# Side-chain substitutions in a minibinder against a Desulfosarcina response regulator

The target was a response regulator transcription factor from Desulfosarcina, possibly represented here by a single domain. The site lay on a largely helical surface that mixed acidic side chains with aromatic and aliphatic ones. All structures were models, and the effect of each change on binding was computed rather than measured.

Target sequence: MKSILIVDDDANAREALRRTLERAGYTVLQACDGNEAIEWFNNHHPDLVIMDLFMPEKEGLETIFDLKREHKDIKIIAISGGWKVGSQNYLEAALELGADDYIAKPFNSETLMTTINKALSASVS

Starting minibinder, 81 residues: SLAMSVQLVRTLIRILGYVEEDNPRLVRFIAKQYHEVARASPREGRALRRLIVRGLRDARRDPRKPAAARKLKYLLRLVDQ

Predicted complex (target, then binder):
């Protein structure tokens, strides 16, 4: 069984995503910020991280970089709002810092599952 | 928004300051983001440039950070173009 860590400071968004992922058969871990994500990840070693880039304090970009530096095999999907000009640049920055893919909001379950399956199927080098 | 773009560039400059690996592609990406900010607001561009200069000075004082110094020097050259 594959496990997914959701990192998002919006509890409603996390819960909705958790329900969708659990219905698809994943074990779901949750963090409300980057520091909590690092603690959870180090203790549980999830197979994939879904990272919302729009968070206060420790920004999602720094968390992506720190996680990839310490855990080179982890798969990271970045998510953020796509209608704002700055949001697209943040998604591009996430790729430069080590994210494996991104999803712009709004997205549906099909897009989410396709992106997750693609990331989990990719070879680790 | 301009505020989001400024925040993005500030964050990326900070990351360059502690990354030990050379990454010229990231440096060029940061420079591109900088020029978009500087074009929209010369004042914000000057503030970001001061941050790059400070980061370079700090990296040069730390003999354990030669890659950070090289990247920040390269970034400074690109933002001055």
């Amino acid at each position: 069984m594959k496990s997914i860590l959701i990192v998002d400071d919006d509890a409603n968004a996390r819960e909705a995503l958790r329900r969708t992922l659990e219905r698809a058969g994943y074990t779901v871990l949750q963090a409300c910020d980057g520091n909590e994500a690092i603690e959870w990840f180090n203790n549980h070693h999830p197979d994939l991280v879904i990272m919302d880039l729009f968070m206060p304090e420790k920004e999602g970009l720094e968390t992506i970089f720190d996680l990839k530096r310490e855990h080179k095999d982890i798969k990271i999907i970045a998510i953020s709002g796509g209608w704002k000009v700055g949001s697209q640049n943040y998604l591009e920055a996430a790729l430069e810092l080590g994210a494996d893919d991104y999803i712009a909001k709004p997205f549906n379950s099909e897009t989410l599952m396709t992106t997750i399956n693609k990331a989990l199927s990719a070879s680790v080098s | 928004s301009l505020a989001m773009s400024v925040q993005l560039v500030r964050t990326l400059i900070r990351i360059l300051g502690y990354v030990e690996e050379d990454n010229p592609r990231l440096v060029r990406f940061i420079a591109k983001q900088y020029h978009e900010v500087a074009r929209a607001s010369p004042r914000e561009g000057r503030a970001l440039r001061r941050l790059i200069v400070r980061g370079l000075r700090d990296a040069r004082r730390d003999p354990r950070k030669p890659a950070a110094a090289r990247k920040l020097k390269y970034l400074l050259r690109l933002v001055d173009q």

In the starting model, binder helix 1 ran from the target's Gly86, Asn89 and Tyr90, past Glu59 and Glu62, to Phe65 and Leu97. Binder helix 2 lay against the target's Asn89, Glu92, Ala93, Glu96 and Leu97. Every substitution below was made in the binder, and each variant was compared with its parent, the best design up to that point.

## Ser5 to Asn

Ser5, in helix 1, had no steady contact with the target. Its replacement by Asn raised predicted binding, and the variant became the parent. Asn5 formed a hydrogen bond to the target's Asn89. The amide extends farther than a serine hydroxyl and can both donate and accept hydrogen bonds, which probably let it reach a partner that serine missed.

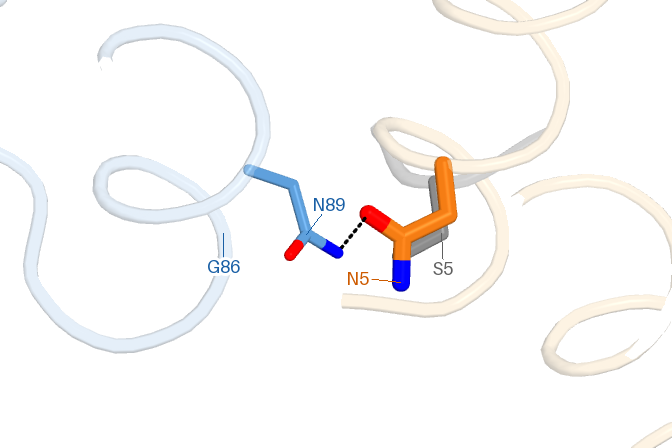
Ser5 to Asn near the target's Gly86 and Asn89, with the old side chain in gray, the new one in orange and target residues in blue. Here and below, any dashes link polar atoms that lie close in one sampled model; the text goes by what most predictions agree on, which may be fewer bonds.

## Gln33 to Asn

In this parent, Gln33 of helix 2 only grazed the target's Asn89 and Glu92. Shortening it to Asn was expected to weaken the complex, and the change was not kept. Asn33 retained just a marginal contact with Asn89. Elsewhere, binder Met4 lost its packing against the target's Trp83, and binder Tyr18 lost a hydrogen bond to the target's Glu62. A small shift across the interface may have contributed, since the local change was minor.

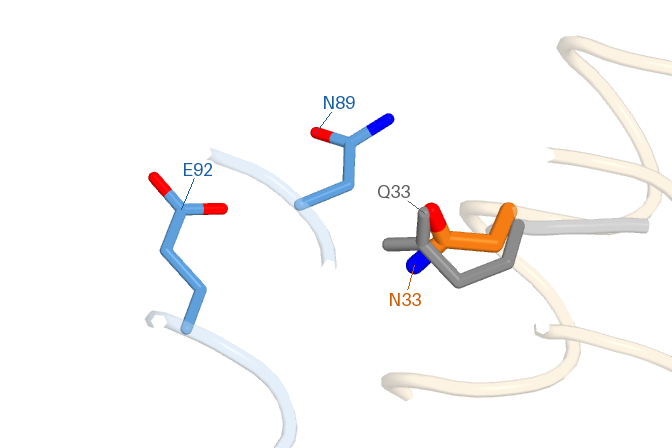
Gln33 to Asn beside the target's Asn89 and Glu92.

## Arg25 to Asn

Arg25, in helix 2, formed a salt bridge with the target's Glu96. With Asn in its place, modelled binding was much worse, and no reliable bound arrangement emerged. Asparagine is polar but short and uncharged, so the likely cost was the loss of a positive charge within reach of the glutamate.

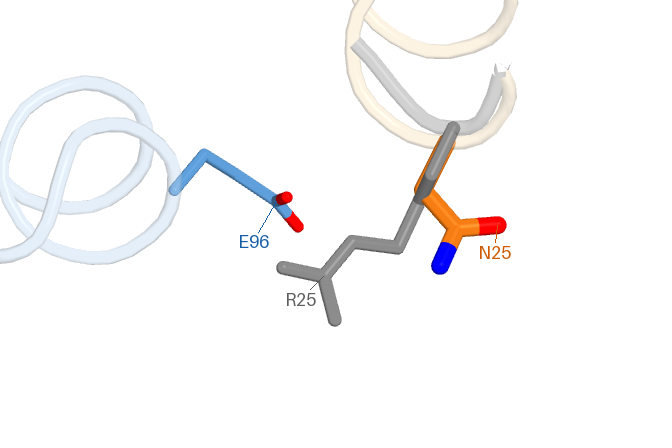
Arg25 to Asn with the target's Glu96.

## Leu8 to Lys, Leu12 to Phe, Arg25 to Leu and Phe29 to Leu

In helix 1, Leu8 packed against the target's Asn89 and Tyr90 and made a backbone hydrogen bond to Tyr90, while Leu12 rested on the target's Leu97. In helix 2, Arg25 paired with the target's Glu96, and Phe29 covered its Glu92, Ala93 and Glu96. The combined variant was classed as strongly reducing predicted affinity.

The binder docked differently. Lys8 formed salt bridges with the target's Glu62 and Asp66 and packed against Phe65, but sat near the like charge of Lys58. Phe12 lay against the target's Leu61, Glu62, Phe65 and Leu97. Leu25 merely brushed the target's Met55 and Pro56, as Leu29 did its Glu59 and Glu62. The new contacts apparently failed to make up for the old ones, although no single substitution could be blamed.

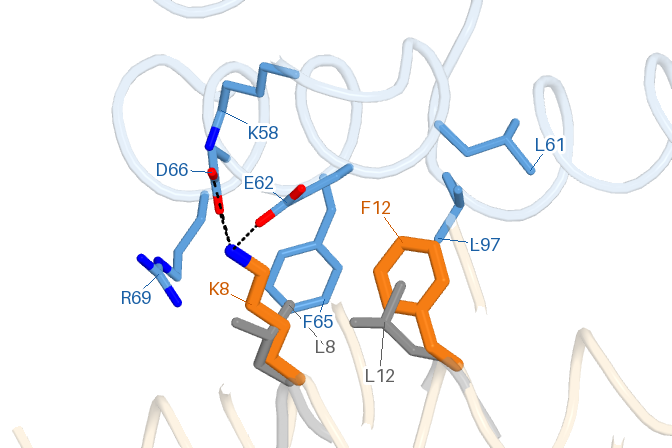
Leu8 to Lys and Leu12 to Phe near the target's Lys58, Glu62, Phe65, Asp66 and Leu97, with the old binder laid onto the new pose.

## Lys32 to Tyr

Lys32, in helix 2, made no lasting contact with the target. Tyr at this position appeared to hurt predicted binding severely, leaving the binder's placement uncertain. No lost contact explained this. A positive charge may have been useful near the target's acidic Glu92, or the ring may have been hard to accommodate.

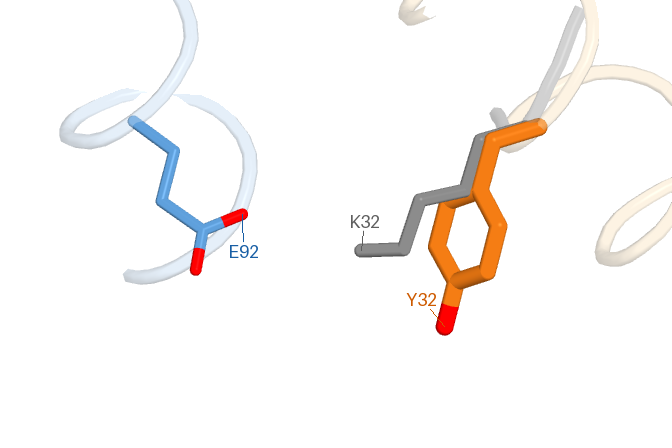
Lys32 to Tyr near the target's Glu92, with the variant laid onto the earlier design's pose.

## Ser1 to Tyr

Ser1, at the binder's N-terminus, lightly touched the target's loop residues Val85 and Gly86. Predicted binding went down when it was replaced by Tyr. The ring did pack against Val85, so an added contact was not enough to improve the design. A large side chain may have sat less well than serine beside this loop.

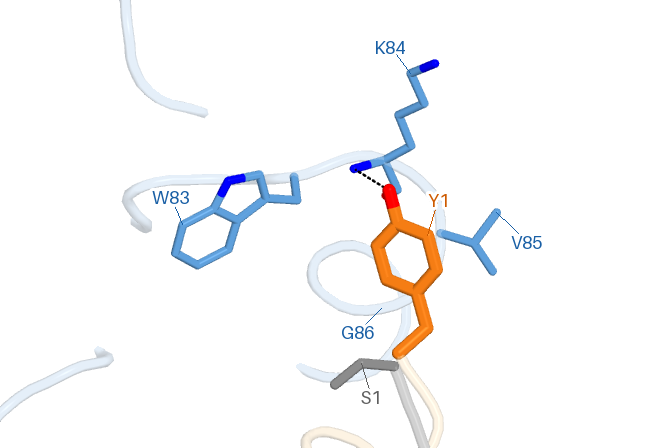
Ser1 to Tyr beside the target's Trp83, Lys84, Val85 and Gly86.

## Ser1 to Met

The same serine, with its light contact to the target's Val85 and Gly86, was next changed to Met. This substitution was expected to weaken the complex. Met1 found no stable partner on the target. Together with the tyrosine result, this suggested that a small polar residue suited the terminus better than a larger, more hydrophobic one.

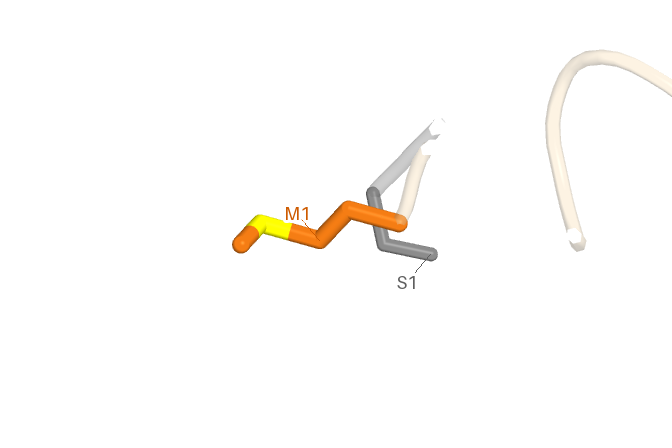
Ser1 to Met, with no target residue close enough to be drawn.

## Asn5 to Leu

Asn5 of helix 1, hydrogen-bonded to the target's Asn89, was replaced by Leu. Modelled binding worsened greatly, and the complex could not be predicted with confidence. Leucine resembles asparagine in size, but its side chain cannot form hydrogen bonds. Because the original serine had supported a complex without that bond, placing a nonpolar group against a polar patch probably added to the penalty.

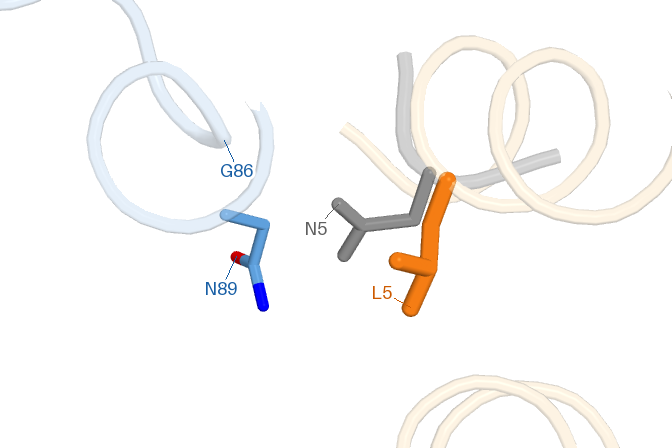
Asn5 to Leu near the target's Gly86 and Asn89.

## Leu8 to Ile

Leu8, which lay against the target's Asn89 and Tyr90 and bonded to Tyr90 through the backbone, was exchanged for its isomer Ile. The computation classed this as a large loss of affinity and gave no dependable pose. Isoleucine is similarly hydrophobic but branches next to the backbone. The position therefore seemed to depend on leucine's shape, and perhaps on its greater preference for helices.

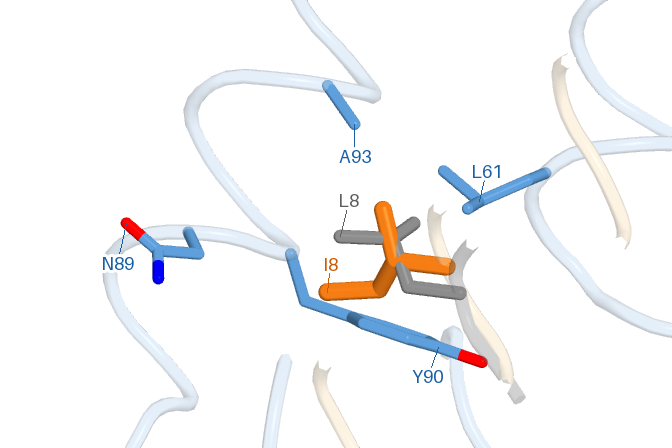
Leu8 to Ile among the target's Leu61, Asn89, Tyr90 and Ala93.

## Ser1 to His, Gln7 to Arg, Leu8 to Asp and Tyr18 to Gly

Ser1 grazed the target's Val85 and Gly86. Along helix 1, Gln7 hydrogen-bonded to the target's Glu59, Leu8 packed against its Asn89 and Tyr90, and Tyr18 hydrogen-bonded to its Glu62 and Asp66. Together, the substitutions appeared highly damaging to predicted binding, and no clear binding mode remained. Asp8 put a charge at a packing position, and Gly18 removed a side chain while probably loosening the helix. Either could have mattered, but the effects were not separable.

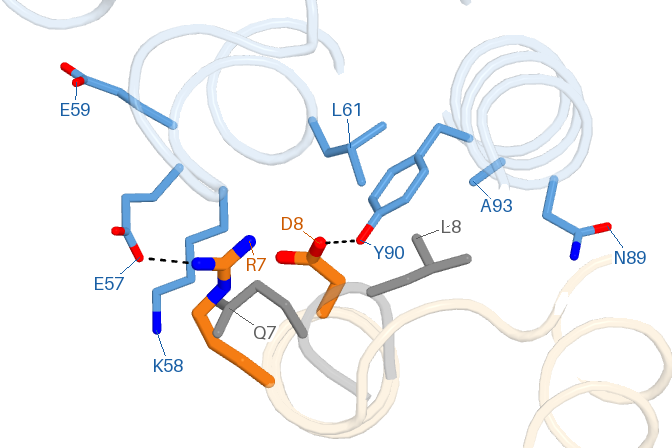
Leu8 to Asp and Gln7 to Arg near the target's Glu59, Leu61, Asn89, Tyr90 and Ala93.

## Leu8 to Pro

Leu8, the helix 1 contact with the target's Asn89 and Tyr90, was changed to Pro. Predicted binding fell sharply, with no trustworthy model of the complex. Proline lacks both leucine's reach and a backbone amide hydrogen, so it probably gave up the packing and distorted the helix as well.

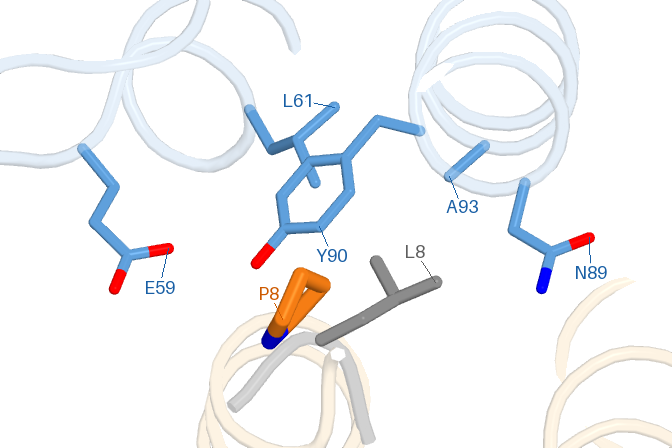
Leu8 to Pro near the target's Glu59, Leu61, Asn89, Tyr90 and Ala93, with the variant laid onto the earlier design's pose.

## Glu21 to Trp

Glu21, in the loop between helices 1 and 2, had no persistent target contact. Trp here was expected to weaken the complex greatly, and the binder could not be placed reliably. The contacts offered no explanation. A bulky ring might have altered the loop and thereby the alignment of the two contacting helices.

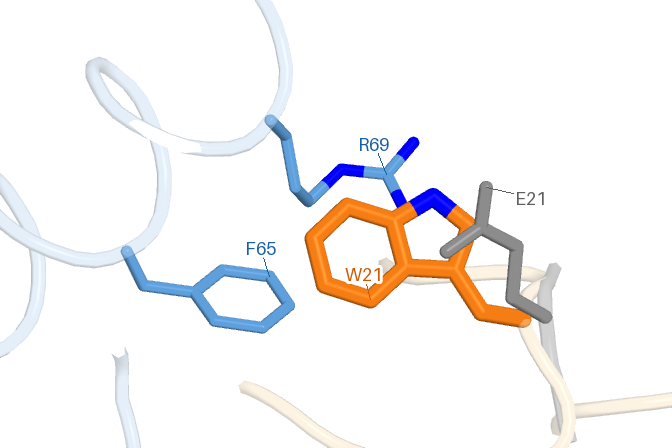
Glu21 to Trp near the target's Phe65 and Arg69, with the variant laid onto the earlier design's pose.

## Arg25 to Val

Arg25, the helix 2 salt-bridge partner of the target's Glu96, was replaced by Val. Modelled binding became far worse, and the pose was undetermined. Nonpolar valine and polar asparagine had thus fared alike, which pointed to what both lacked: arginine's length and positive charge.

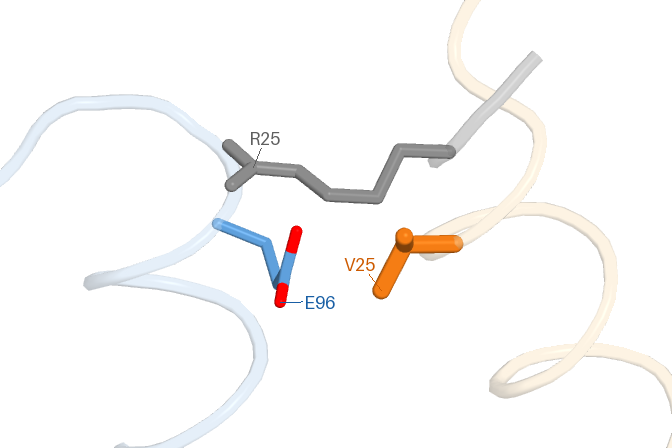
Arg25 to Val with the target's Glu96.

## Leu12 to Ile

Leu12 of helix 1, which packed against the target's Leu97, was changed to Ile. The variant was classed as markedly lower in predicted affinity and yielded no convincing complex. As at binder position 8, moving the branch toward the backbone may have spoiled the fit, either against the target or within the binder.

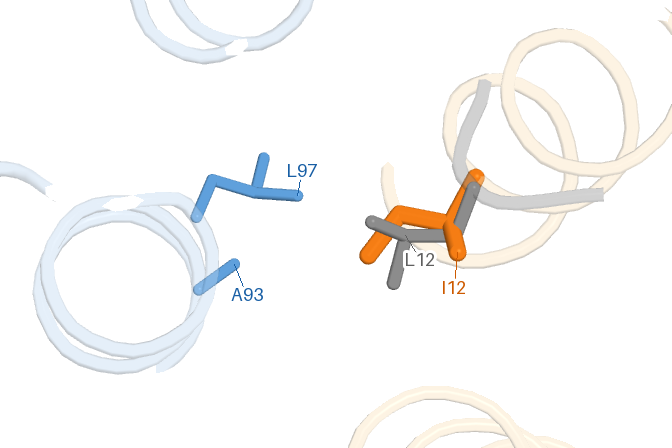
Leu12 to Ile beside the target's Ala93 and Leu97.

## Lys71 to Pro

Lys71 lay in helix 4 and had no steady contact with the target. Pro at this position appeared to help predicted binding greatly, and the variant became the parent.

Pro71 also stayed clear of the target, but the interface shifted. Binder Ile15 gained packing against the target's Leu61, and binder Glu20 against its Arg69. Binder Met4 and Leu12 lost contact with the target's Trp83 and Leu97, respectively, and binder Tyr18 lost its hydrogen bond to Glu62. Proline may have reshaped helix 4 and indirectly adjusted the binding face, but these contacts did not account for the size of the gain. The Met4 and Tyr18 losses had also accompanied Gln33 to Asn, so neither contact seemed essential.

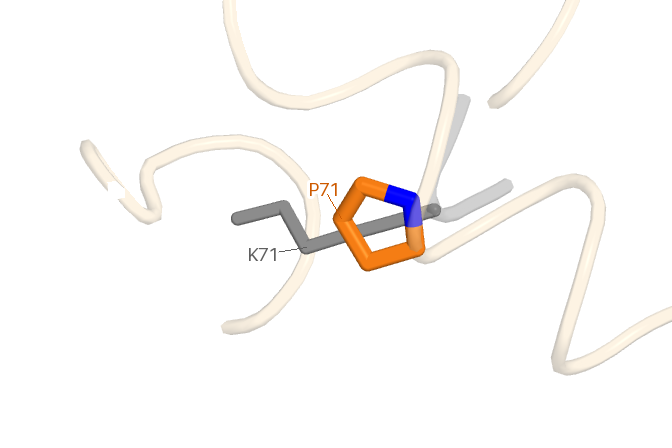
Lys71 to Pro, with no target residue close enough to be drawn.

## Leu8 to Ala, Val19 to Leu, Arg25 to Tyr and Phe29 to Trp

In the new parent, Leu8 packed against the target's Asn89 and Tyr90, and loop residue Val19 against its Phe65. Arg25 paired with the target's Glu96, and Phe29 lay over its Glu92, Ala93 and Glu96. Predicted binding dropped steeply when all were replaced, and no well-defined pose was found. Shrinking Leu8 and removing the charge of Arg25 were plausible causes, given the earlier single substitutions. The effects of Leu19 and Trp29 remained unknown.

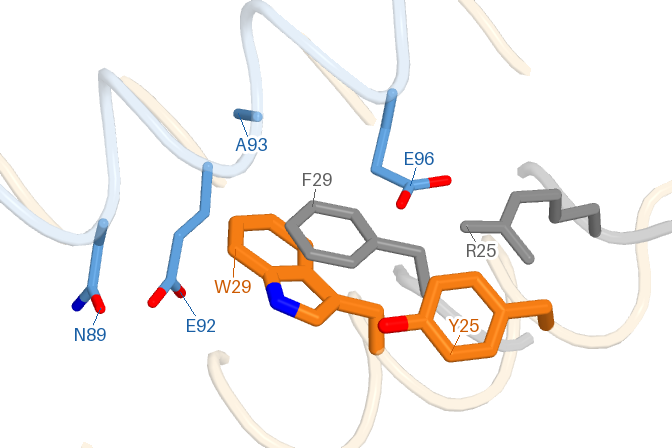
Phe29 to Trp and Arg25 to Tyr near the target's Asn89, Glu92, Ala93 and Glu96.

## Gln7 to Asn, Ile15 to Leu, Gln33 to Asn and Pro66 to Lys

In helix 1 of the parent, Gln7 only skimmed the target's Tyr90, while Ile15 packed against its Leu61, Glu62, Phe65 and Leu97. Gln33 hydrogen-bonded to the target's Asn89, and Pro66, in helix 4, had no steady contact. The combination was expected to strengthen the complex and was retained.

Asn7 formed a hydrogen bond to the target's Tyr90. Leu15 kept the contacts of Ile15 except that with Leu61, and binder Leu12 regained its packing against the target's Leu97. Asn33 merely grazed Asn89, and Lys66 made no regular contact. The new bond and restored packing may have driven the gain, but no substitution could be credited individually. Asn33 had been unfavorable alone in an earlier parent and may simply have been tolerated here.

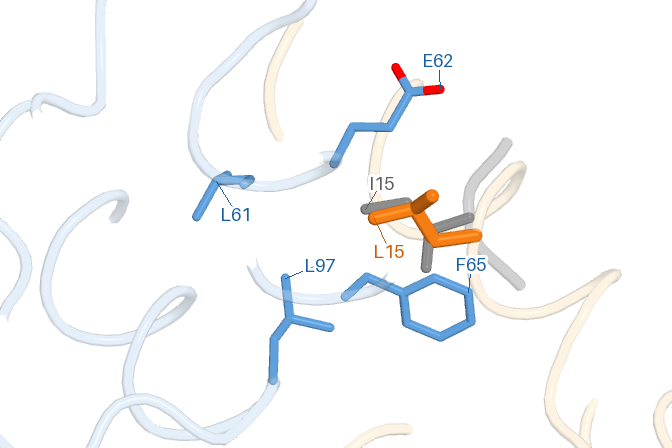
Ile15 to Leu among the target's Leu61, Glu62, Phe65 and Leu97.

## The resulting design

This last variant was the best overall, with a confidently modelled interface and predicted binding far above that of the starting design. It carried Ser5 to Asn, Gln7 to Asn, Ile15 to Leu, Gln33 to Asn, Pro66 to Lys and Lys71 to Pro.

Final sequence: SLAMNVNLVRTLIRLLGYVEEDNPRLVRFIAKNYHEVARASPREGRALRRLIVRGLRDARRDPRKKAAARPLKYLLRLVDQ

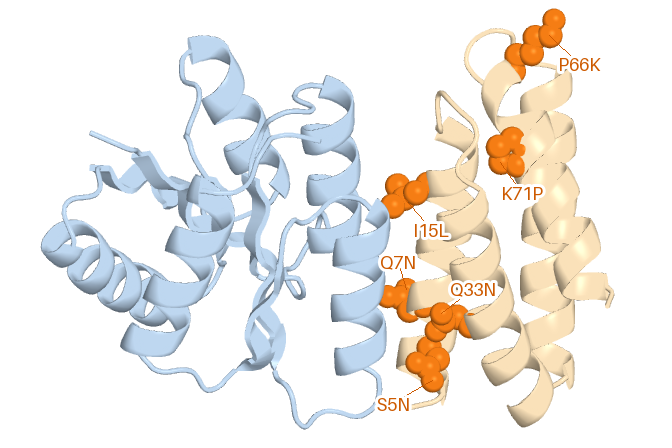
The whole final complex, with the target in pale blue, the binder in pale orange and side chains that differ from the start as orange spheres.

## What the predictions favored at this site

The predictions favored a hydrophobic binding face bordered by matched polar groups. Binder Met4 and Leu8 packed around the target's Tyr90. Binder Leu12, Leu15 and Leu26 met the target's Leu97, and binder Leu15, Tyr18 and Val19 met its Phe65. Binder Phe29 covered the target's Glu92, Ala93 and Glu96. Shape appeared to matter at binder positions 8 and 12, where even isoleucine could not replace leucine.

Among the polar contacts, the best supported were a long, positive Arg25 opposite the target's Glu96 and the amide of Asn5 opposite its Asn89. The final model also paired binder Arg14 with the target's Glu62 and binder Asn7 with its Tyr90, although neither was tested alone. A small Ser1 was preferred beside the target's Val85, to which it made a backbone-to-backbone hydrogen bond.

Residues without steady target contacts also mattered, and proline at binder position 71 was strongly favored for reasons that stayed unclear. The predictions argued against uncharged residues at binder position 25, leucine at 5, departures from leucine at 8 and 12, bulky residues at 1, and the aromatic replacements tried at 21 and 32.